# Mutating a nanobody against Chryseobacterium D-lactate dehydrogenase

The target is D-lactate dehydrogenase from Chryseobacterium: MKVIIYNINQEDKKLLALANRKKHKITIITSPLDETTVYFADSKDVVILTDHISPEIIELLSSLNIKYLLFDSDELSPAETSLIKNKGFTFIQIKNSDQKPKAFQIIDILDEWEKSDKDHSERK

The starting nanobody, numbered sequentially along its chain: QVQLVESGGGLVQVGGSLRLSCVVSGSVDKLLLMGWYRQAPGKRREMVADIFLSGKAKYAGSVKGRFTISRDNAKKTSYLQMNNVKPEDTGVYYCRLISRGRYWGQGTQVTVSS

Computed backbone of the complex, before any changes:
Amino acid sequence: MKVIIYNINQEDKKLLALANRKKHKITIITSPLDETTVYFADSKDVVILTDHISPEIIELLSSLNIKYLLFDSDELSPAETSLIKNKGFTFIQIKNSDQKPKAFQIIDILDEWEKSDKDHSERK
Amino acid sequence: QVQLVESGGGLVQVGGSLRLSCVVSGSVDKLLLMGWYRQAPGKRREMVADIFLSGKAKYAGSVKGRFTISRDNAKKTSYLQMNNVKPEDTGVYYCRLISRGRYWGQGTQVTVSS
């Protein structure tokens, strides 16, 4: 899958590269997701979010034909969740866990979504 | 290079109407958001209206019901229809664009006279 992640630290970047093993095409933007960087998500399948997302950014993302959002951040409010669902996104929030590093949780989710897409799309 | 060119500013009497236009030129793909901000003397630049590529529009409370934003995607143009203008609408009106970045026009003066 084509994946973009914003504002990732160097340690997490290294771990994500190790876990991914060149499986998914991961684009890293060193800046936060905002009005000036949102366009880089154009034509991506998945956006990985490390910061809180505003309603304006959700609206901008909805114009970029993105299907999946992965939240590595604090819990979403009911209002934020409703807005994300109403825009047609599929989303998951990952949790901190002593049992599995976030990088491997991310790859497991990406793998699951890619498998679901191939089964649902009737393969072209 | 991306350029934003405003037009339609000028002098208008209280209760009157003006229509502002902003044309985007240059090599841009998606015009994700087109909008208008304004700045009165001694005040901060404030949002007036935004229109998303989806067609959803947002308005500052002070202009809701009086101003209408629209866009023509084929012409890469946004319009701000200003009706029933008030003295507090006086200021420099800036076009803005969100695309591969954030872009601003140079501004057009609107002056509301009593």
């Amino acid at each position: 899958m084509k994946v973009i992640i914003y504002n990732i630290n160097q340690e997490d970047k290294k771990l994500l590269a190790l876990a991914n093993r060149k499986k998914h095409k991961i684009t890293i933007i060193t800046s936060p997701l905002d009005e000036t960087t949102v366009y880089f998500a154009d034509s991506k399948d998945v956006v990985i979010l490390t910061d809180h997302i505003s309603p304006e950014i959700i609206e901008l993302l909805s114009s970029l034909n993105i299907k999946y959002l992965l939240f590595d951040s604090d819990e979403l409010s009911p209002a934020e969740t409703s807005l994300i669902k109403n825009k047609g996104f599929t989303f998951i929030q990952i949790k901190n866990s002593d049992q599995k590093p976030k990088a491997f949780q991310i790859i497991d989710i990406l793998d699951e979504w890619e498998k679901s897409d191939k089964d649902h799309s009737e393969r072209k | 290079q991306v350029q934003l060119v405003e037009s339609g500013g000028g002098l208008v009497q209280v209760g009157g109407s003006l229509r502002l236009s902003c044309v985007v030129s240059g090599s841009v793909d998606k015009l994700l958001l087109m909008g208008w901000y304004r700045q009165a003397p001694g005040k901060r630049r404030e949002m007036v209206a935004d229109i998303f590529l989806s067609g959803k529009a947002k308005y500052a409370g002070s202009v809701k019901g009086r101003f209408t934003i629209s866009r023509d995607n084929a012409k890469k143009t946004s319009y701000l229809q200003m009706n029933n203008v008030k003295p507090e609408d006086t200021g420099v009106y800036y076009c803005r664009l969100i695309s591969r970045g954030r872009y601003w026009g140079q501004g057009t003066q609107v002056t509301v006279s009593s």

All the structures and binding effects here come from computation, and none has been measured.

## CDR2 and its neighboring loops

The binder's A57, in CDR2, has no lasting contact with the target. Could A to T at position 57 cost the binder some of its grip?

No, the predicted grip tightens, and this mutant becomes the incumbent, the design to beat and build on. T57 makes no lasting contact either, so the interface offers no explanation.

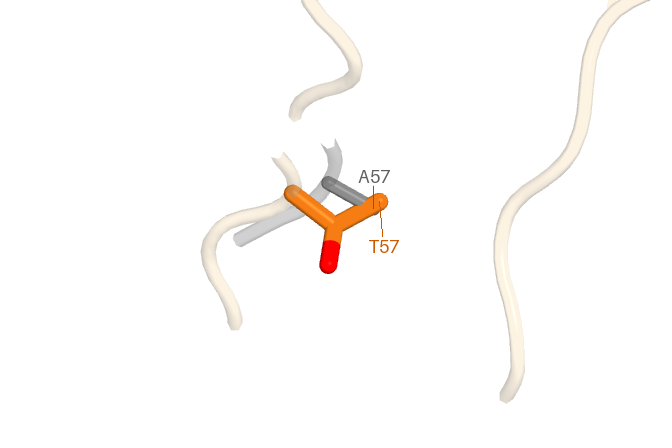
A to T at position 57, with no target residue near enough to draw; close-ups show the old side chain in gray, the new in orange and target residues in blue. In every panel, a dashed line is a polar contact in that particular model; the text counts only contacts that most of the models share.

L53, also in CDR2, rests against the target's S63. How does a mutant with L to V at position 53 stack up against the incumbent?

Far behind it in predicted binding, with no reliable placement on the target. Valine is shorter and branches right next to the backbone, so it may fail to reach the surface that leucine covers.

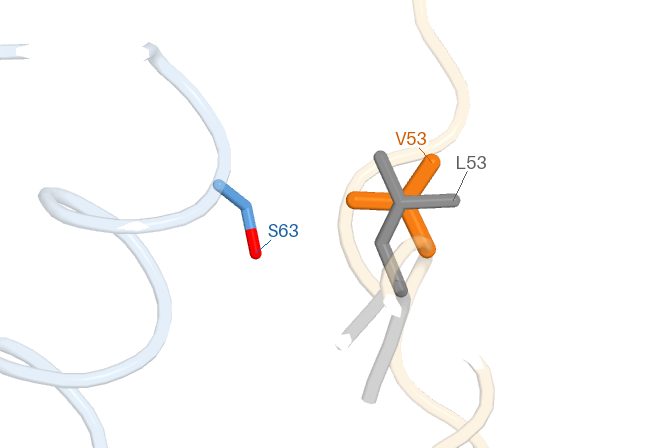
L to V at position 53, beside the target's S63.

In CDR1, L32 nestles against the target's Y39 and L64. L to I at position 32: keep or toss?

Toss. Predicted binding worsens sharply, and the complex cannot be modelled with confidence. Isoleucine matches leucine in size and greasiness but branches differently, which suggests that this site is particular about shape.

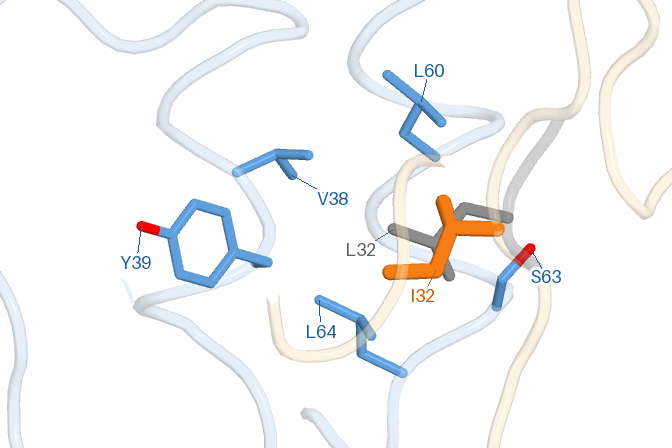
L to I at position 32, among the target's V38, Y39, L60, S63 and L64.

The binder's K56 lies against the target's E59, while R102 in CDR3 forms a salt bridge with the target's E35. Which way, if any, would K to N at position 56 plus R to Y at position 102 move binding?

Steeply downward in the prediction, and no convincing binding arrangement emerges. Both mutations remove a positive charge beside a target glutamate, a plausible cost, though their effects cannot be separated.

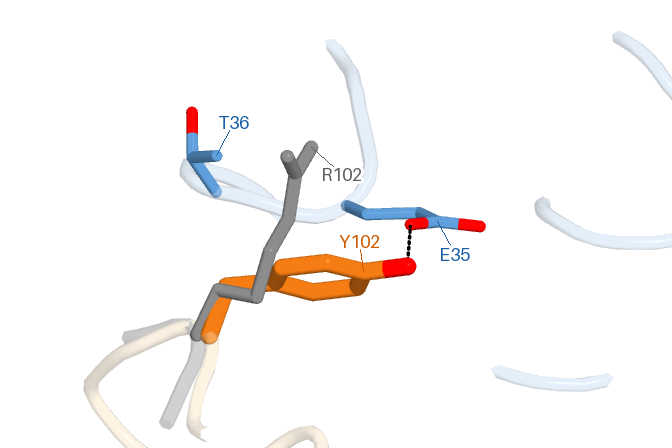
R to Y at position 102, near the target's E35 and T36.

F52 in CDR2 presses on the target's E59 and L60, and K56 on E59. Could F to Y at position 52, together with K to W at position 56, weaken the hold?

No, the modelled hold strengthens, and both mutations enter the incumbent. Y52 keeps the old contacts and adds the target's E56, while W56 spreads over P55, E56 and E59. Broad rings probably cover this helix well, since proline and the carbon stems of glutamates offer nonpolar surface. Either mutation could be responsible, but position 56 evidently can do without a positive charge.

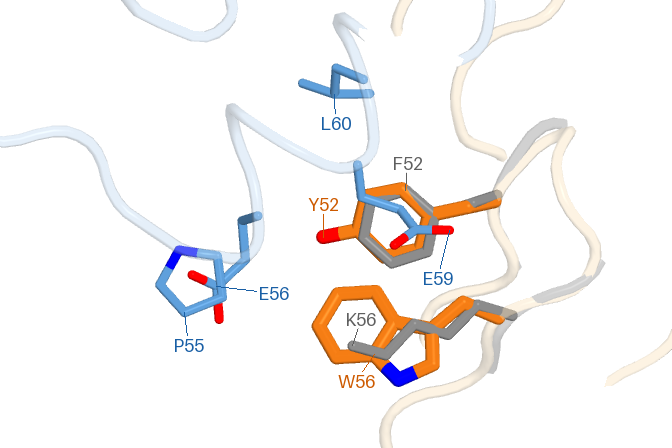
F to Y at position 52 and K to W at position 56, with the target's P55, E56, E59 and L60.

Between those rings in the sequence, S54 hydrogen-bonds to the target's E59. How does S to G at position 54 compare with the incumbent?

It trails in predicted binding. G54 only grazes the target's E59 and S63, and the binder's L33 loses touch with the target's L60. Glycine has no hydroxyl to offer the glutamate, and its flexibility may also loosen the loop.

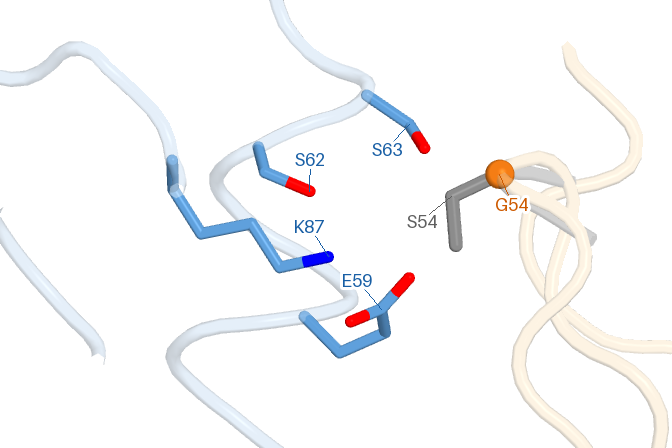
S to G at position 54, near the target's E59, S62, S63 and K87.

## The nonpolar contacts across the loops

I98 in CDR3 leans on the target's E35. Is I to N at position 98 one to keep or to toss?

One to toss, as computed binding falls. N98 hardly meets E35, and the binder's L33 again slips off the target's L60. A polar amide might look like a natural partner for glutamate, but nonpolar bulk seems more useful here.

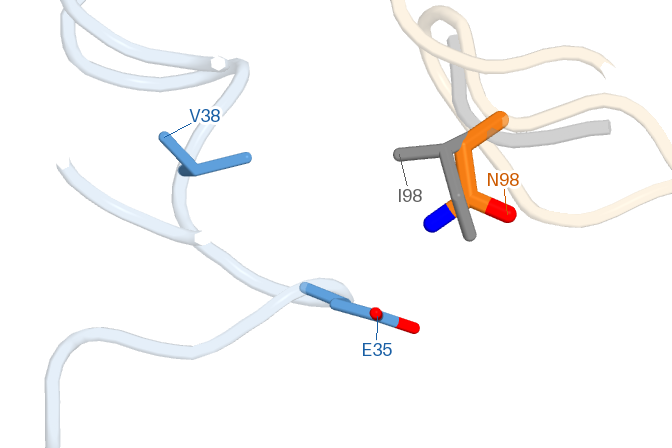
I to N at position 98, with the target's E35 and V38.

L33 itself sits in CDR1 and, in the incumbent, touches the target's L60. In what direction would L to P at position 33 push binding?

Far downward, by prediction, leaving no dependable model of the complex. Proline gives up leucine's reach, restricts the backbone and removes its amide hydrogen, so it could spoil both the contact and the loop's shape.

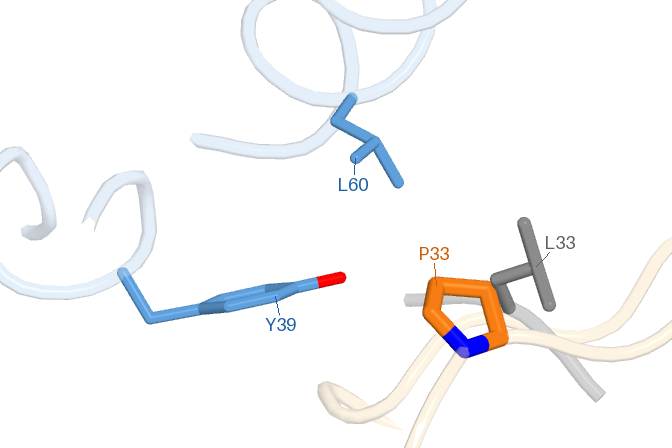
L to P at position 33, near the target's Y39 and L60.

The binder's L32 contacts the target's Y39 and L64, and R100 in CDR3 also lies against Y39. Could L to W at position 32 with R to Y at position 100 loosen the grip?

Yes, the predicted grip loosens greatly, and the mutant finds no clear seat on the target. Tryptophan may be too bulky for a site that already disfavors isoleucine, although Y100 could share the blame.

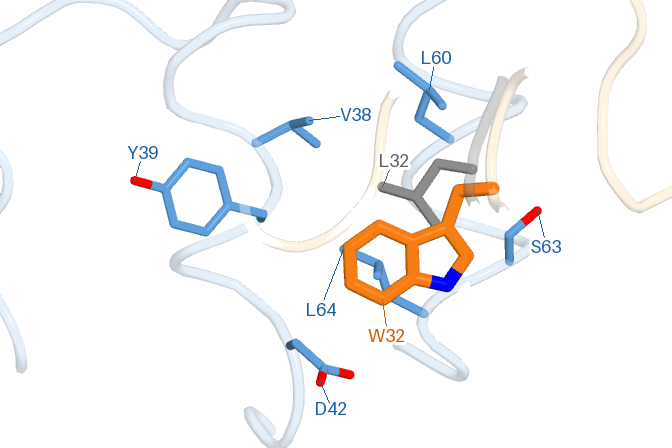
L to W at position 32, among the target's V38, Y39, D42, L60, S63 and L64.

In CDR3, R100 rests on the target's Y39 and R102 pairs with its E35. Where does a mutant with R to W at position 100 and R to K at position 102 stand against the incumbent?

Behind it in modelled binding. W100 still lies on Y39 and K102 still bridges to E35, so the contacts do not explain the drop. Arginine's flat, charged tip can both stack and form several hydrogen bonds, which may matter at either position.

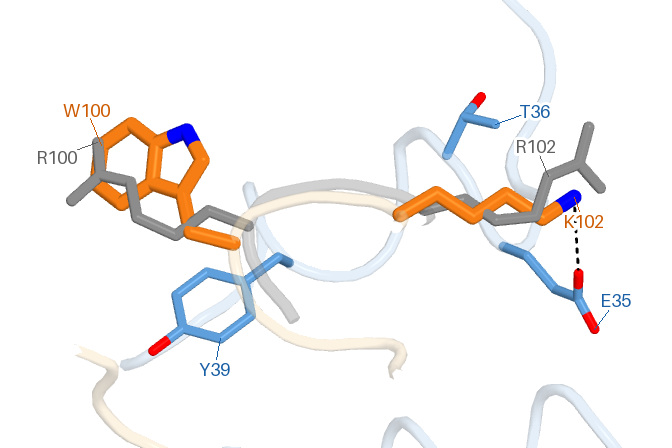
R to W at position 100 and R to K at position 102, with the target's E35, T36 and Y39.

Back in CDR2, Y52 covers the target's E56, E59 and L60. Y to L at position 52: keep or toss?

Toss, because predicted binding drops heavily and the binder's placement becomes uncertain. Both phenylalanine and tyrosine sit on this helix in the models, so a flat aromatic ring appears to supply something that leucine cannot.

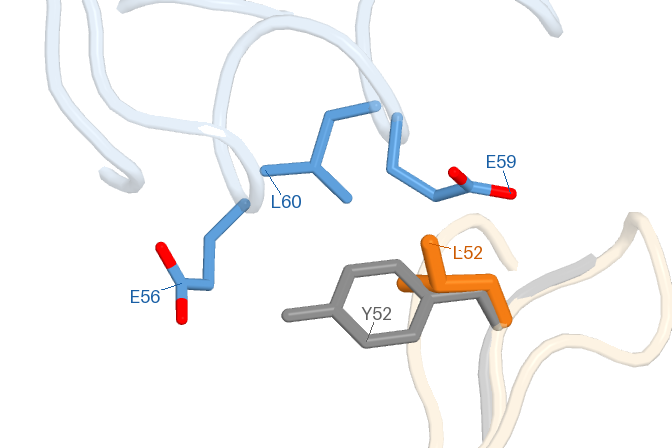
Y to L at position 52, overlaid on the incumbent's pose beside the target's E56, E59 and L60.

## Around the target's Y39 and acidic residues

D29 in CDR1 hydrogen-bonds to the target's Y39 and sits close to its D42, another negative charge. Which way, if any, would D to G at position 29 shift binding?

Upward in the prediction, making this mutant the incumbent. G29 merely brushes Y39, but the binder's K30 now settles against that ring and hydrogen-bonds to the backbone of the target's S63. Relief from charge repulsion, perhaps helped by a more flexible loop, seems to outweigh the lost hydrogen bond.

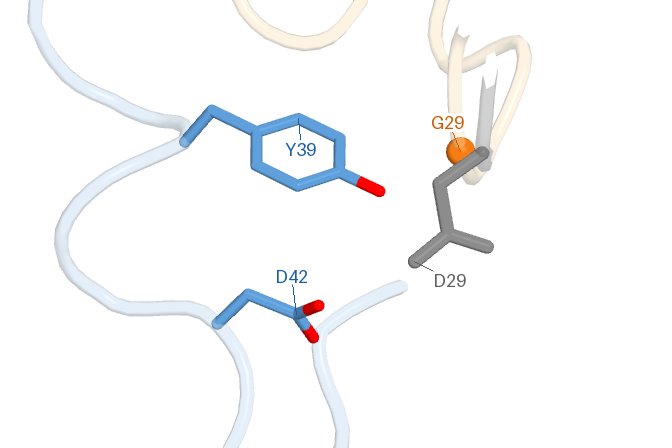
D to G at position 29, with the target's Y39 and D42.

L32 still sits against the target's Y39 and L64. Could L to D at position 32 cost the binder some grip?

Yes, a great deal of its predicted grip. D32 touches Y39 and hydrogen-bonds to it and to the target's S63, but leaves L64. The binder's I98 gains contact with Y39, and R100 forms a salt bridge with the target's D42. Meanwhile K30 loses its own bridge to D42, along with its packing and backbone hydrogen bond to Y39. The new polar bonds apparently cannot repay the loss of a well-fitted leucine and the disturbance to K30.

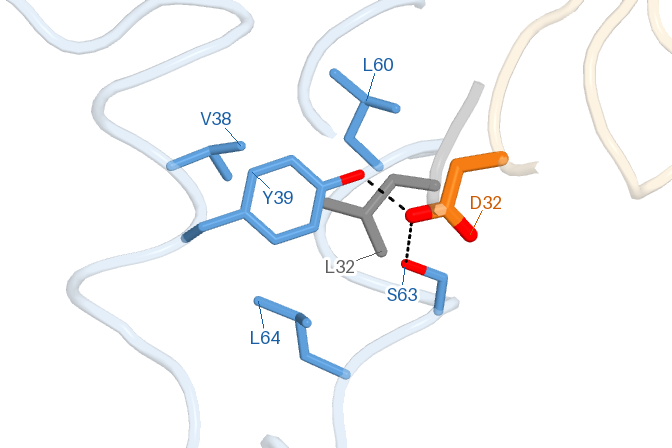
L to D at position 32, among the target's V38, Y39, L60, S63 and L64.

K58, at the end of CDR2, forms a salt bridge with the target's E56, and S99 in CDR3 just skims its Y39. How does K to R at position 58 plus S to N at position 99 measure up to the incumbent?

Far behind, as computed. R58 keeps the bridge and lies more closely against E56, and N99 still only skims Y39. The binder's R102 loses a contact with the target's T36, but that hardly accounts for so large a fall, and neither mutation can be singled out.

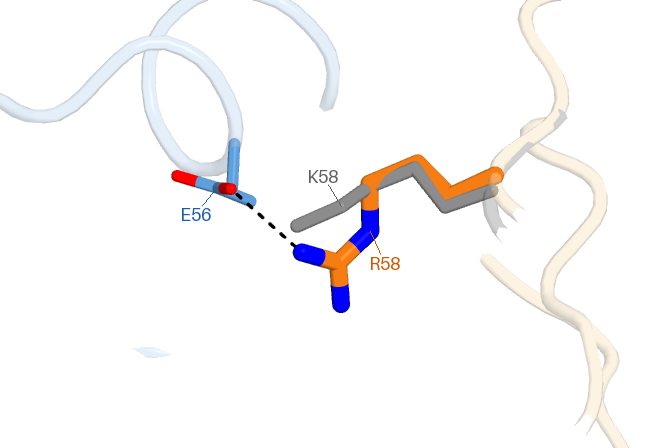
K to R at position 58, beside the target's E56.

In CDR1, G29 scarcely meets the target's Y39, while L32 rests on Y39 and L64. G to M at position 29 with L to Y at position 32: keep or toss?

Toss. Predicted binding is much worse, with no trustworthy docked structure. The result fits a preference for leucine's shape at 32, though methionine could also hinder the loop at 29.

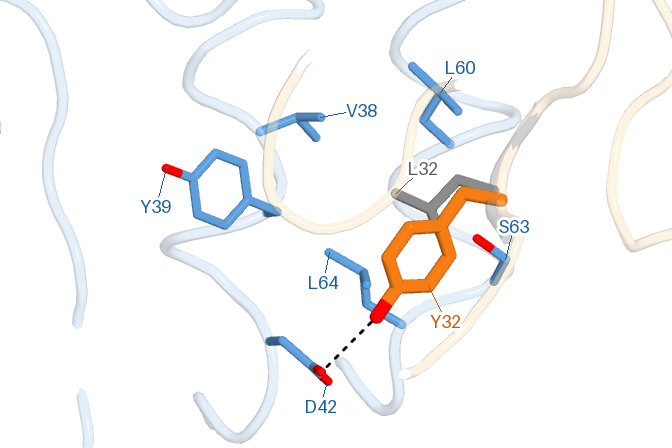
L to Y at position 32, among the target's V38, Y39, D42, L60, S63 and L64.

## Beside the target's S63 and E35

L53 in CDR2 lies against the target's S63. In what direction would L to I at position 53 move binding?

Downward, in the model. I53 makes only glancing contact with S63, although the binder's K58 picks up packing against the target's E56. Isoleucine and valine both branch next to the backbone, which may suit this spot poorly, and the shorter valine suffers more.

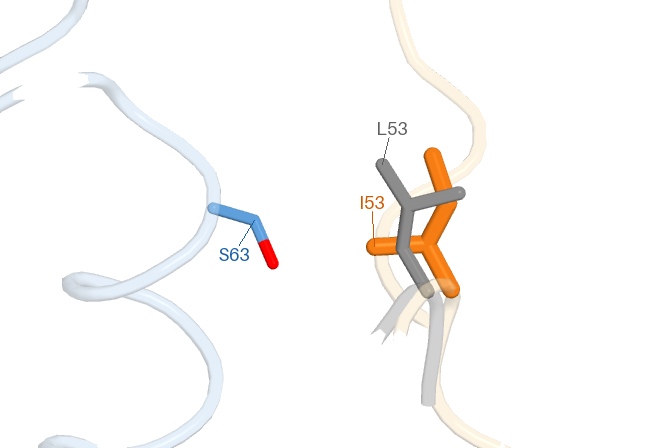
L to I at position 53, beside the target's S63.

The binder's G29 lightly touches the target's Y39, and R102 bridges to its E35 while resting on T36. Could G to D at position 29 with R to F at position 102 weaken the hold?

Yes, the predicted hold weakens greatly. D29 regains its hydrogen bond to Y39 but again sits near the target's negative D42, and the binder's K30 loses its packing and backbone hydrogen bond to Y39. F102 keeps the T36 contact without the salt bridge. Restoring aspartate undoes an earlier gain, and losing the arginine probably adds to the cost.

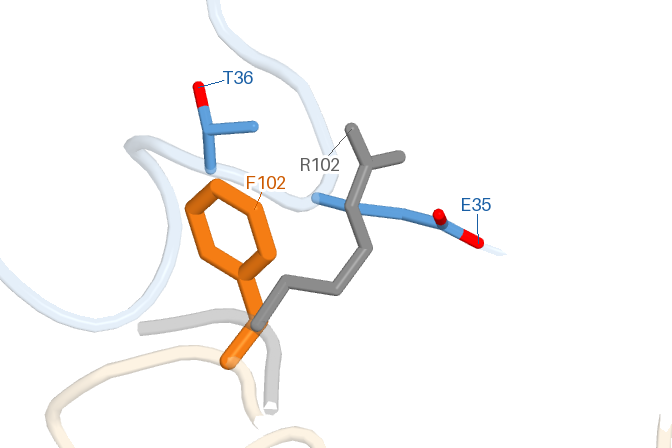
R to F at position 102, with the target's E35 and T36.

## What this surface asks of a binder

The best design carries D to G at position 29, F to Y at position 52, K to W at position 56 and A to T at position 57. It is predicted to bind far better than the starting nanobody, with a confidently modelled interface.

Its sequence: QVQLVESGGGLVQVGGSLRLSCVVSGSVGKLLLMGWYRQAPGKRREMVADIYLSGWTKYAGSVKGRFTISRDNAKKTSYLQMNNVKPEDTGVYYCRLISRGRYWGQGTQVTVSS

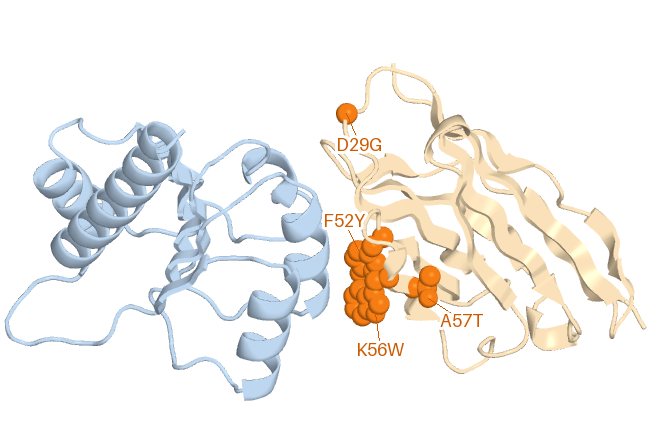
The final complex, with the target in pale blue, the binder in pale orange and side chains that differ from the start as orange spheres.

The predictions favor closely fitted nonpolar side chains at the binder's L32, against the target's Y39 and L64, at L33 against L60, and at L53 against S63. I98 adds nonpolar bulk against the target's E35 and L60. Over the target helix running from P55 to L60, they favor the aromatic pair Y52 and W56, with S54 hydrogen-bonding to E59. T57 is also preferred, for reasons the contacts do not reveal.

The target's acidic residues are met by positive binder side chains: K30 at D42, K58 at E56, and R96 and R102 at E35, with R100 lying on Y39. K30 and R96 are never mutated, and the others change only in pairs, so their individual worth is uncertain.

The predictions argue against a negative charge at binder position 29, where glycine does better, and against proline at 33, leucine at 52, glycine at 54 or asparagine at 98. They also discourage replacing leucine at 32 or 53, even with something as similar as isoleucine.